The starting antibody Fv sat on a mostly helical face of its target, an EthD domain-containing protein from Actinomycetes. All structures and outcomes here were predicted, not measured, and real binding may differ.

Target: MIKMIVLIKRRPDISAEEFGRYYEYEHAPLAARLLPAHVAAAIKDYRQDHAVRIGRGKTDPAYDCVTEFEFEDVAGLRIWTDWYRGEGGAALRVDEENFMDVGERVILVTEVRPTALGAPC

Starting design: VH: QVQLVQSGAEVKKPGASVKVSCKASGYTFTDNFMHWVRQAPGQGLEWMGYIDPRLGFTKYAQNFQDRVTMTRDTSISTAYMELSRLRSDDTAVYYCARVSPELGTGAFFDYWGQGTTVTVSS VL: DIVMSQSPSSLSASVGDRVTITCKSSQSLLFSGTGKNYLAWYQQKPGKSPKLLIYWASSRESGVPDRFSGSGSGTDFTLTISSLQPEDFATYYCQQYWGDPTFGQGTKLEIK

Here is the predicted structure of the unmutated complex.
């Protein structure tokens, strides 16, 4: 299992609420509208982990969202990246500039290593 | 010319189900989300949900979540909305509506079907 | 749900009149990032399906006459018909698309 981790900061001129709303109601549906069936099939899991403001002081988190893409292997990741970086993903990349600080985005490609810390599920 | 042509009027008893069809022409059916909106007699418009005709993903309004099913058949460019366990207050005109192709719009509708009258009476 | 409130509920007017219809949302429809307001206006004649007039609060749909204009921002929006024509007597609905769509209750525009 290969997991692509995307750390996203919102544009500095929008609120956290506006960011979350745009992602859910604009950007994610746009992705679903544009995504070819073969690219969608390569994505085994997709999650948006929206930061919560908790703890003492309720300071802004370092990032507003962690988006996770899971692929069976590197070949699956290449199906996504080839589409996303190509003409097919162009509208999605333009739309990111409406709500993300694209310059502050961090992308990690990781290998999932299951570990037992206690009783497994 | 973009057209959305719906199936004909239906009369149903409480507890039954109805399945309304919406045939699209004049555009590539899989390029736009299809929404369903109903209008009770003398009332306003109520959103029911949508289907992505390309991938089959759906979202249903909370009030219909346990009674509505939206499907499509891409080979005949047709969307379907099925509403089960009908009640008398489900009497309405049911519309299919195409999401505008304007980028980033989500859910405003540039073309509507002619409507399907569903009457639920005992 | 975002509640949309229209006023007036009904309105009588003559051909050539200027009319305004207002729509209020229970929360802001303005996205600060683009400056766009997530509001549309529809016209519906009896026995017919709705017809899109205005989107993004002020953008006219193709084929919609110039006498129709939309304005407003945030929570307060207005549809204006600058000189009524006989074909403009209908019911008008506002709709938000900030979240799951919700519609105003409608404004019925009648002759005289």
């Amino acid at each position: 299992m290969i997991k692509m981790i995307v750390l996203i900061k919102r544009r500095p001129d929008i609120s956290a609420e506006e960011f979350g709303r745009y992602y859910e109601y604009e950007h994610a549906p746009l992705a679903a509208r544009l995504l070819p069936a073969h690219v969608a099939a390569a994505i085994k899991d997709y999650r948006q982990d929206h930061a919560v403001r908790i703890g003492r002081g309720k300071t802004d988190p370092a990032y507003d969202c962690v988006t996770e893409f899971e692929f069976e292997d590197v070949a699956g990741l290449r199906i996504w990246t080839d589409w996303y970086r190509g003409e097919g993903g162009a509208a999605l990349r333009v739309d990111e500039e409406n709500f993300m600080d694209v310059g502050e985005r961090v992308i990690l490609v990781t290998e999932v290593r299951p570990t037992a810390l206690g009783a497994p599920c | 010319q973009v057209q959305l042509v719906q199936s004909g009027a239906e009369v149903k008893k409480p507890g039954a189900s109805v399945k309304v069809s919406c045939k699209a022409s004049g555009y590539t059916f899989t390029d736009n989300f299809m929404h369903w909106v109903r209008q009770a007699p003398g009332q306003g418009l109520e959103w029911m949900g949508y289907i992505d005709p390309r991938l089959g993903f759906t979202k249903y309004a909370q009030n219909f979540q346990d009674r509505v099913t939206m499907t499509r058949d891409t080979s005949i460019s047709t969307a379907y909305m099925e509403l089960s366990r009908l009640r008398s207050d489900d009497t309405a005109v049911y519309y299919c509506a195409r999401v505008s192709p304007e980028l980033g719009t989500g859910a405003f509708f540039d073309y509507w079907g002619q409507g399907t009258t569903v009457t639920v009476s005992s | 749900d975002i509640v949309m409130s229209q006023s007036p509920s009904s309105l009588s007017a003559s051909v050539g009149d200027r009319v305004t219809i207002t729509c209020k949302s229970s929360q802001s429809l303005l996205f600060s990032g683009t400056g766009k307001n997530y509001l549309a206006w529809y016209q519906q004649k009896p026995g017919k399906s709705p017809k899109l007039l205005i989107y993004w609060a002020s953008s006219r749909e193709s084929g919609v006459p110039d006498r129709f204009s939309g304005s407003g921002s945030g929570t307060d929006f207005t549809l204006t018909i600058s000189s009524l024509q006989p074909e403009d007597f209908a019911t008008y609905y506002c709709q938000q698309y900030w979240g799951d769509p919700t519609f105003g209750q409608g404004t019925k525009l009648e002759i005289k």

Numbering is sequential along each chain, and residues without a VH or VL label are the target's. VL supplied most of the interface: CDR-L1 lay against Ile14, Glu18, Tyr22 and Asn98, while VL Tyr38, VL Tyr97 and VL Trp98 gathered around Arg21. VH met Pro29, Leu30 and Arg33.

## Mutant 1

The substitutions were VH threonine 105 to proline, VL threonine 34 to asparagine and VL tyrosine 97 to glycine. The old residues had, respectively, grazed Glu26, rested on Asn98 and made a backbone hydrogen bond to Arg21.

The mutant underperformed the start in silico. VH Pro105 settled against Glu26, but VL Asn34 made only faint contacts, VL Gly97 lacked the Arg21 bond, and VL Ser32 traded its Glu18 bonds for one to Asp13. These losses probably outweighed the gains.

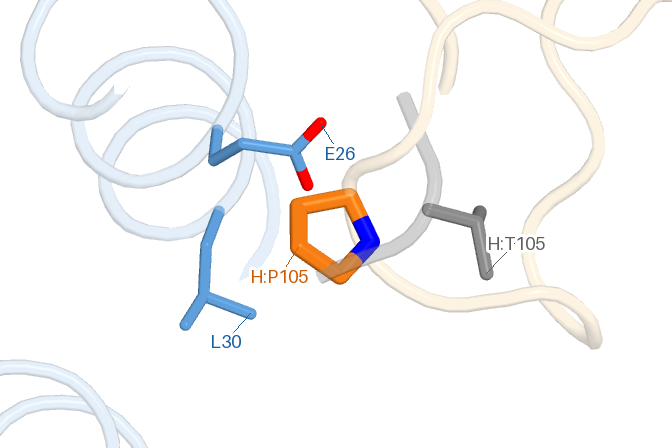
VH threonine 105 to proline near Glu26 and Leu30, with the old side chain gray, the new one orange and target residues blue. Here and below, any dashes link polar atoms that lie close in one sampled model; a bond that most other predictions lack is treated as absent in the text.

## Mutant 2

VH arginine 54 to asparagine replaced a residue hydrogen-bonded to the Arg33 backbone. With it came VH threonine 105 to valine, beside Glu26, and VL tyrosine 97 to serine, at Arg21.

The predicted effect was positive, and this became the running best. VH Asn54 bonded to the backbones of Ala32, Arg33 and Leu35, VH Val105 leaned on Pro29, and VH Leu55 reached Leu35. VL Ser97 kept the backbone bond. The short amide likely suited the exposed backbone at this helix end.

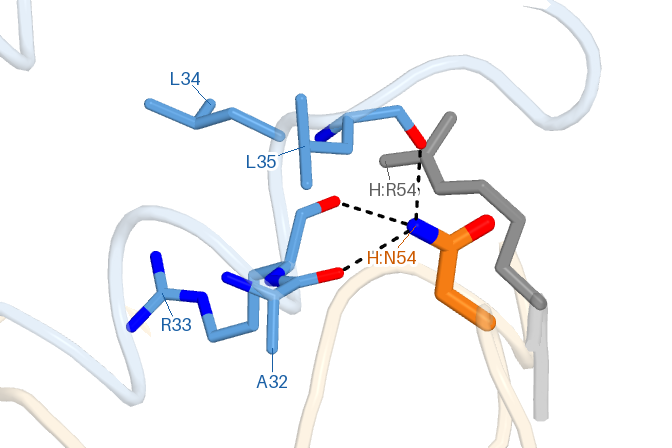
VH arginine 54 to asparagine beside Ala32, Arg33 and Leu35.

## Mutant 3

This combined VH aspartate 31 to leucine, at a faint Arg33 contact, with VH phenylalanine 33 to tyrosine and VL phenylalanine 31 to tyrosine. The VH ring had covered Pro29 and Arg33, and the VL ring Ile14, Glu18 and Tyr22.

The set was predicted to be severely damaging. The Fv could not be placed reliably, leaving no contacts to explain why.

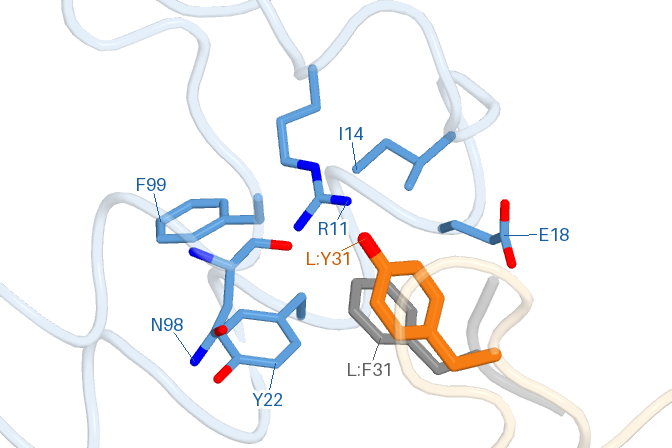
VL phenylalanine 31 to tyrosine, overlaid on the earlier pose near Ile14 and Tyr22.

## Mutant 4

VH leucine 55 to arginine altered a contact with Ala32, Leu35 and Ala40. VL tyrosine 38 to aspartate removed a ring from Arg21 and Glu26, and VL serine 97 to aspartate changed another Arg21 partner.

The mutant underperformed greatly in silico, with no dependable binding mode. Charge on a nonpolar patch, or acids near Glu26, may have been responsible.

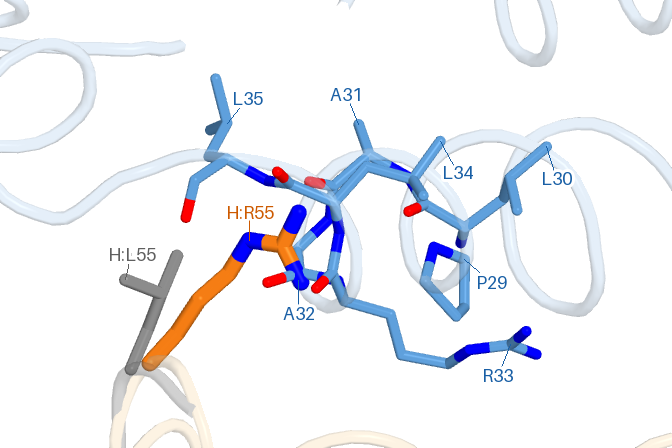
VH leucine 55 to arginine, overlaid on the earlier pose near Ala32 and Leu35.

## Mutant 5

VH aspartate 52 to glycine, at Ala32, accompanied VL leucine 30 to valine, VL phenylalanine 31 to leucine and VL serine 32 to isoleucine. All three VL residues had touched Glu18, the serine through hydrogen bonds.

The predicted effect was strongly negative, and the placement uncertain. Isoleucine lacks a hydroxyl to offer Glu18, which may have contributed.

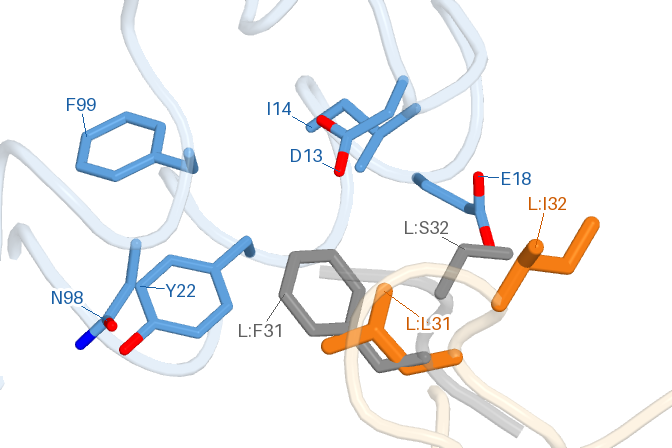
VL phenylalanine 31 to leucine and VL serine 32 to isoleucine near Ile14 and Glu18.

## Mutant 6

VH leucine 55 to isoleucine and VH valine 105 to serine changed residues lying on the Leu35 patch and Pro29, respectively. VL serine 97 to aspartate came with them, at Arg21.

This was predicted to be damaging. VH Ile55 retained only Ala32, VH Ser105 left Pro29, and VL Asp97 kept the backbone bond but sat near Glu26. Lost packing and charge repulsion were plausible causes.

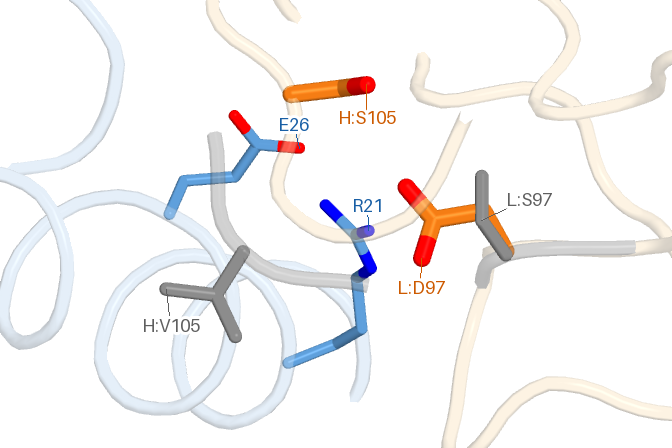
VH valine 105 to serine and VL serine 97 to aspartate near Arg21 and Glu26, with the old binder overlaid on the new pose.

## Mutant 7

All substitutions fell in VL: phenylalanine 31 to isoleucine, tyrosine 38 to threonine, tryptophan 98 to threonine and aspartate 100 to methionine. The rings had spanned Ile14, Glu18, Arg21, Tyr22 and Glu26, while the aspartate had bonded to Tyr25.

In silico, the mutant underperformed by a wide margin and had no trustworthy pose. Removing three aromatic rings probably cost too much packing surface.

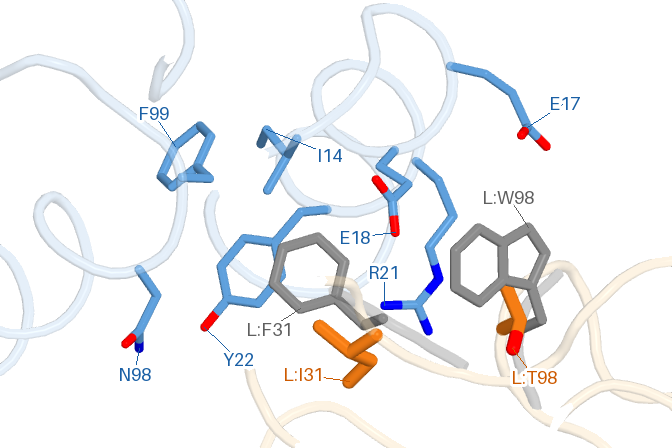
VL phenylalanine 31 to isoleucine and VL tryptophan 98 to threonine, overlaid on the earlier pose near Glu18 and Arg21.

## Mutant 8

VH phenylalanine 33 to glutamate replaced the ring on Pro29 and Arg33, and VL serine 97 to aspartate recurred at Arg21. VH phenylalanine 57 to tryptophan and VL glycine 99 to leucine enlarged residues that had skimmed Ala32 and Tyr25, respectively.

A large negative effect was predicted, and the complex was unresolved. A carboxylate would probably be a poor partner for nonpolar Pro29.

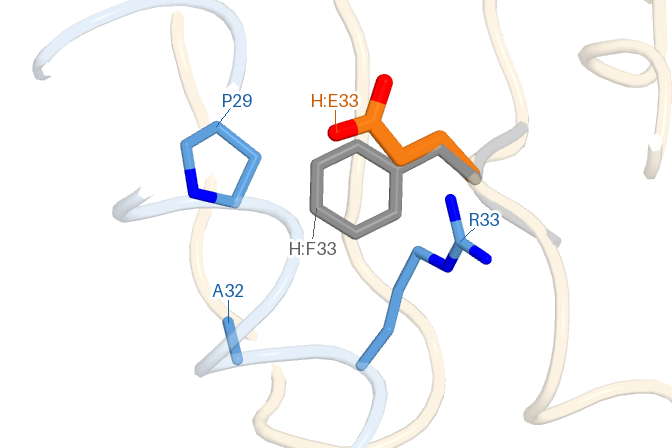
VH phenylalanine 33 to glutamate, overlaid on the earlier pose near Pro29 and Arg33.

## Mutant 9

VH phenylalanine 57 to isoleucine and VL glycine 99 to isoleucine changed the same glancing contacts with Ala32 and Tyr25. VH leucine 103 to serine replaced a residue by then without a consistent partner.

The mutant outperformed the running best in silico and replaced it. VL Ile99 packed against Tyr25, while the two VH positions stayed peripheral. That nonpolar contact may have offset losses that included the VH Lys59 salt bridge to Glu24 and a VL Asp100 bond to Tyr25.

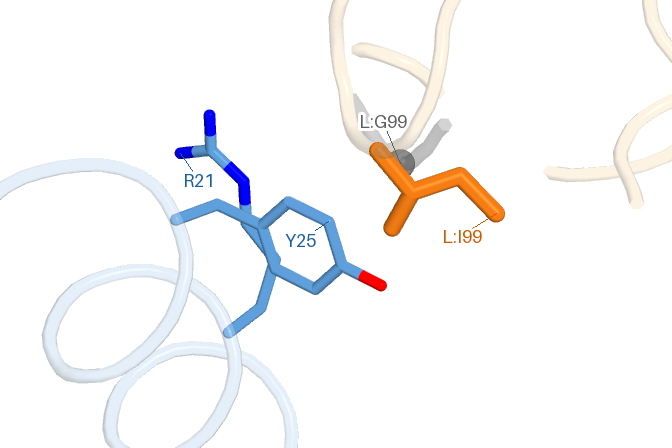
VL glycine 99 to isoleucine beside Arg21 and Tyr25.

## Mutant 10

VL phenylalanine 31 to methionine removed the ring on Tyr22, and VL tyrosine 38 to proline removed hydrogen bonds to Arg21 and Glu26. VL serine 97 to methionine, near Arg21, and VL isoleucine 99 to leucine, on Tyr25, completed the set.

It was predicted to be highly damaging, and no credible arrangement emerged. Losing both rings was a possible cause.

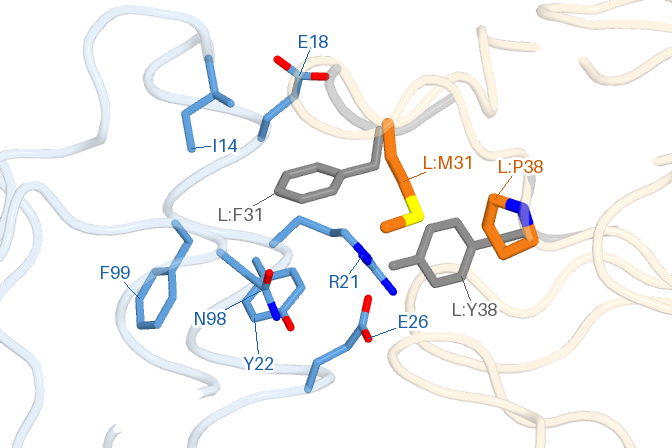
VL phenylalanine 31 to methionine and VL tyrosine 38 to proline, overlaid on the earlier pose near Tyr22 and Glu26.

## Mutant 11

VL glycine 33 to phenylalanine changed a residue whose backbone had bonded to Arg11. Alongside were VL phenylalanine 31 to isoleucine, on Ile14, Glu18 and Tyr22, and VL serine 97 to arginine, near Arg21.

The mutant underperformed heavily in silico, with its position in doubt. Bulk in place of glycine may have distorted CDR-L1.

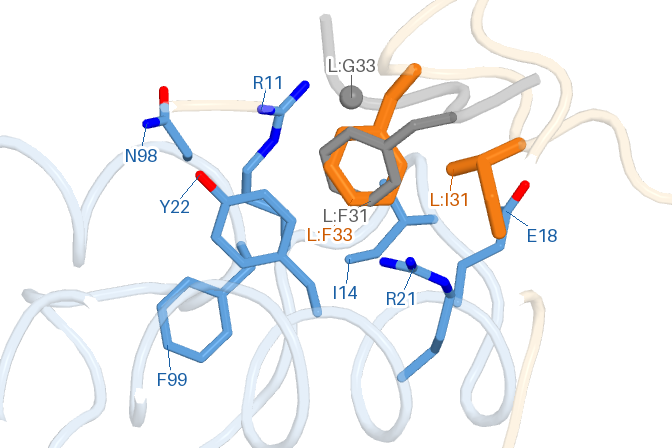
VL glycine 33 to phenylalanine and VL phenylalanine 31 to isoleucine near Arg11 and Tyr22.

## Mutant 12

VL leucine 30 to tyrosine and VL serine 32 to threonine changed residues that had brushed and bonded Glu18, respectively. They came with VL threonine 34 to lysine, at a light Asn98 contact, and VH glycine 106 to serine, where there had been no lasting contact.

The combination was predicted to be advantageous and became the running best. VL Thr32 kept the Glu18 bonds and added packing against Asp13 and Ile14. VL Lys34 bonded to Tyr22 and lay along Asn98, VH Ser106 bonded to Glu26, and VL Tyr30 stayed marginal. Adding contacts while keeping the hydroxyl for Glu18 probably helped.

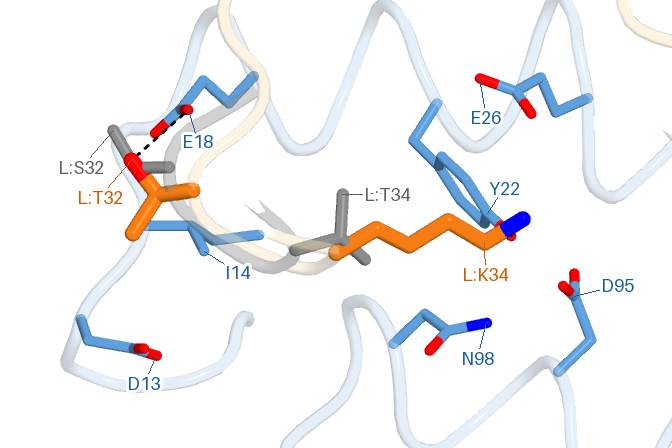
VL serine 32 to threonine and VL threonine 34 to lysine near Asp13, Glu18 and Tyr22.

## Mutant 13

VH phenylalanine 33 to asparagine and VH valine 105 to leucine altered packing around Pro29 and Arg33. VH aspartate 52 to glycine removed a bond to the Arg33 backbone, and VL phenylalanine 31 to arginine replaced the ring on Glu18 and Tyr22.

The predicted effect was sharply negative, without a reliable pose. Both chains may have lost their footing.

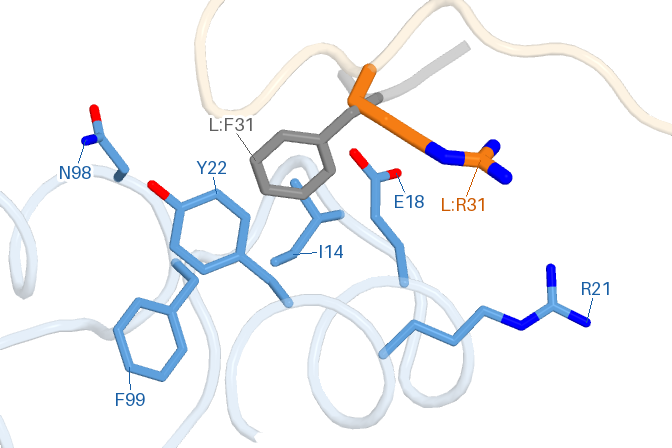
VL phenylalanine 31 to arginine near Glu18, Arg21 and Tyr22.

## Mutant 14

VH aspartate 52 to methionine and VL threonine 32 to lysine replaced hydrogen-bond partners of Arg33 and Glu18, respectively. VL tyrosine 38 to glycine and VL isoleucine 99 to glycine removed side chains covering Arg21, Tyr25 and Glu26.

The mutant underperformed in silico. VH Met52 rested on Arg33, and VL Lys32 bonded to the Asp13 backbone but lacked the side-chain bond to Glu18. The glycines touched little, which likely outweighed gains such as the restored Glu24 salt bridge.

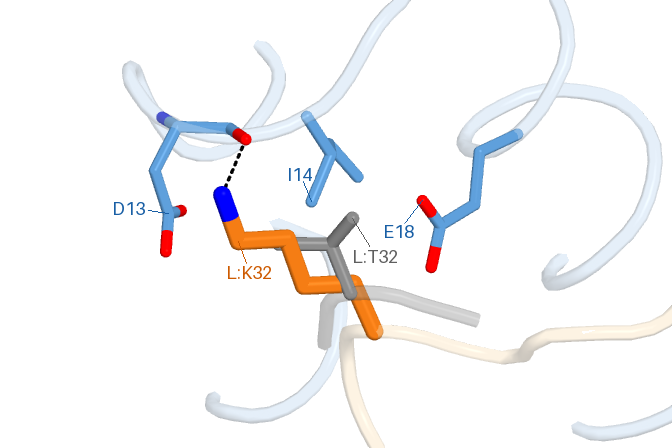
VL threonine 32 to lysine beside Asp13, Ile14 and Glu18.

## Mutant 15

VH phenylalanine 33 to tyrosine, on Pro29 and Arg33, joined VH leucine 55 to valine, on the Leu35 patch. VL serine 97 to proline, near Arg21, and VL isoleucine 99 to valine, on Arg21 and Tyr25, came too.

Together they were predicted to be very damaging. VH Tyr33 added a bond to the Pro29 backbone and VL Val99 kept its partners, but VH Val55 scarcely reached its patch, VL Pro97 lost contact, and VH Asn54 lost its Ala32 bond. A loosened CDR-H2 may explain part of the drop.

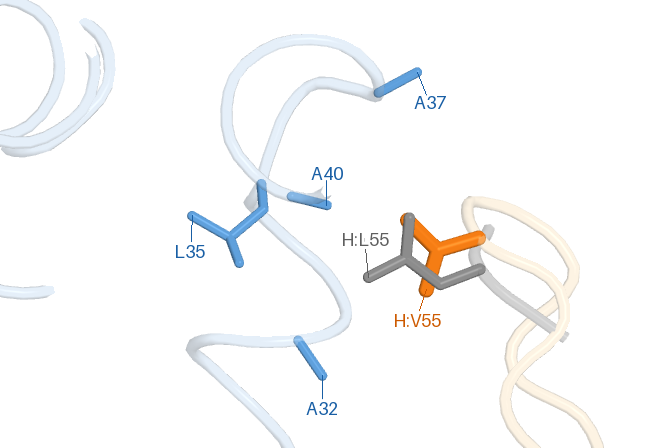
VH leucine 55 to valine near Ala32, Leu35 and Ala40.

## Mutant 16

VH lysine 59 to phenylalanine and VL isoleucine 99 to tryptophan changed two partners of Tyr25. VL phenylalanine 31 to asparagine replaced the ring on Glu18 and Tyr22.

The mutant greatly underperformed in silico. Neither new aromatic held a contact, and VL Asn31 grazed Arg113 and Pro114, outside the original site. The Fv appeared to have shifted, perhaps through crowding at Tyr25 and loss of the CDR-L1 ring.

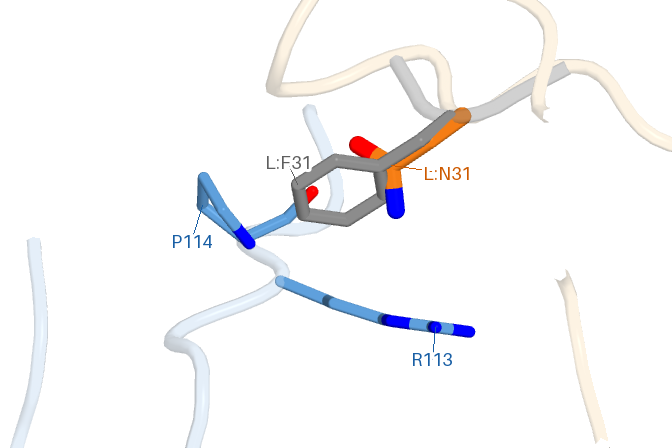
VL phenylalanine 31 to asparagine near Arg113 and Pro114, with the old binder overlaid on the new pose.

## The final design

Mutant 12, which also carried the substitutions of mutants 2 and 9, was the overall best. It far outperformed the start in silico, and its interface was predicted with confidence.

Final design: VH: QVQLVQSGAEVKKPGASVKVSCKASGYTFTDNFMHWVRQAPGQGLEWMGYIDPNLGITKYAQNFQDRVTMTRDTSISTAYMELSRLRSDDTAVYYCARVSPESGVSAFFDYWGQGTTVTVSS VL: DIVMSQSPSSLSASVGDRVTITCKSSQSLYFTGKGKNYLAWYQQKPGKSPKLLIYWASSRESGVPDRFSGSGSGTDFTLTISSLQPEDFATYYCQQSWIDPTFGQGTKLEIK

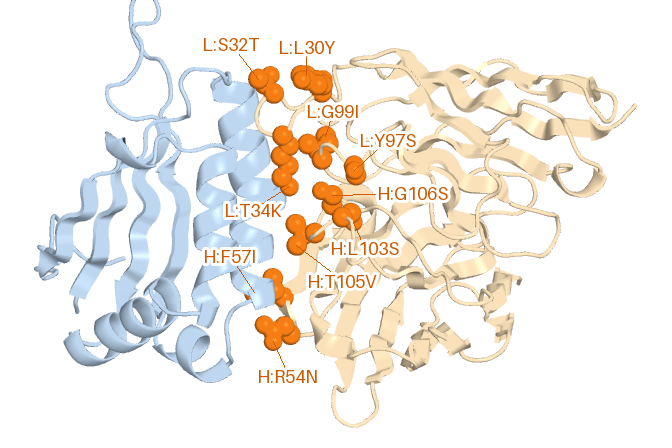
The final complex, with the target pale blue, the binder pale orange and side chains that differ from the start as orange spheres.

## What the predictions favored

Substitutions always came in groups, so preferences at single positions are inferences. The predictions favored an aromatic core of VH Phe33 on Pro29 and Arg33, VL Phe31 on Glu18 and Tyr22, and VL Tyr38 and VL Trp98 around Arg21. Around it they favored closely fitting aliphatic side chains: VH Leu55 at Leu35, VH Val105 at Pro29 and VL Ile99 at Tyr25.

Polar sites were best served by compact hydrogen-bonding residues, namely VH Asn54 at the helix end, VH Ser106 at Glu26 and VL Thr32 at Glu18. The longer VL Lys34 reached Tyr22, and the VL Gly33 backbone met Arg11.

Every mutant that replaced a core aromatic underperformed, even with tyrosine for phenylalanine. The predictions also argued against shortening or charging VH Leu55, and against an acid near Glu26 at VL position 38 or 97.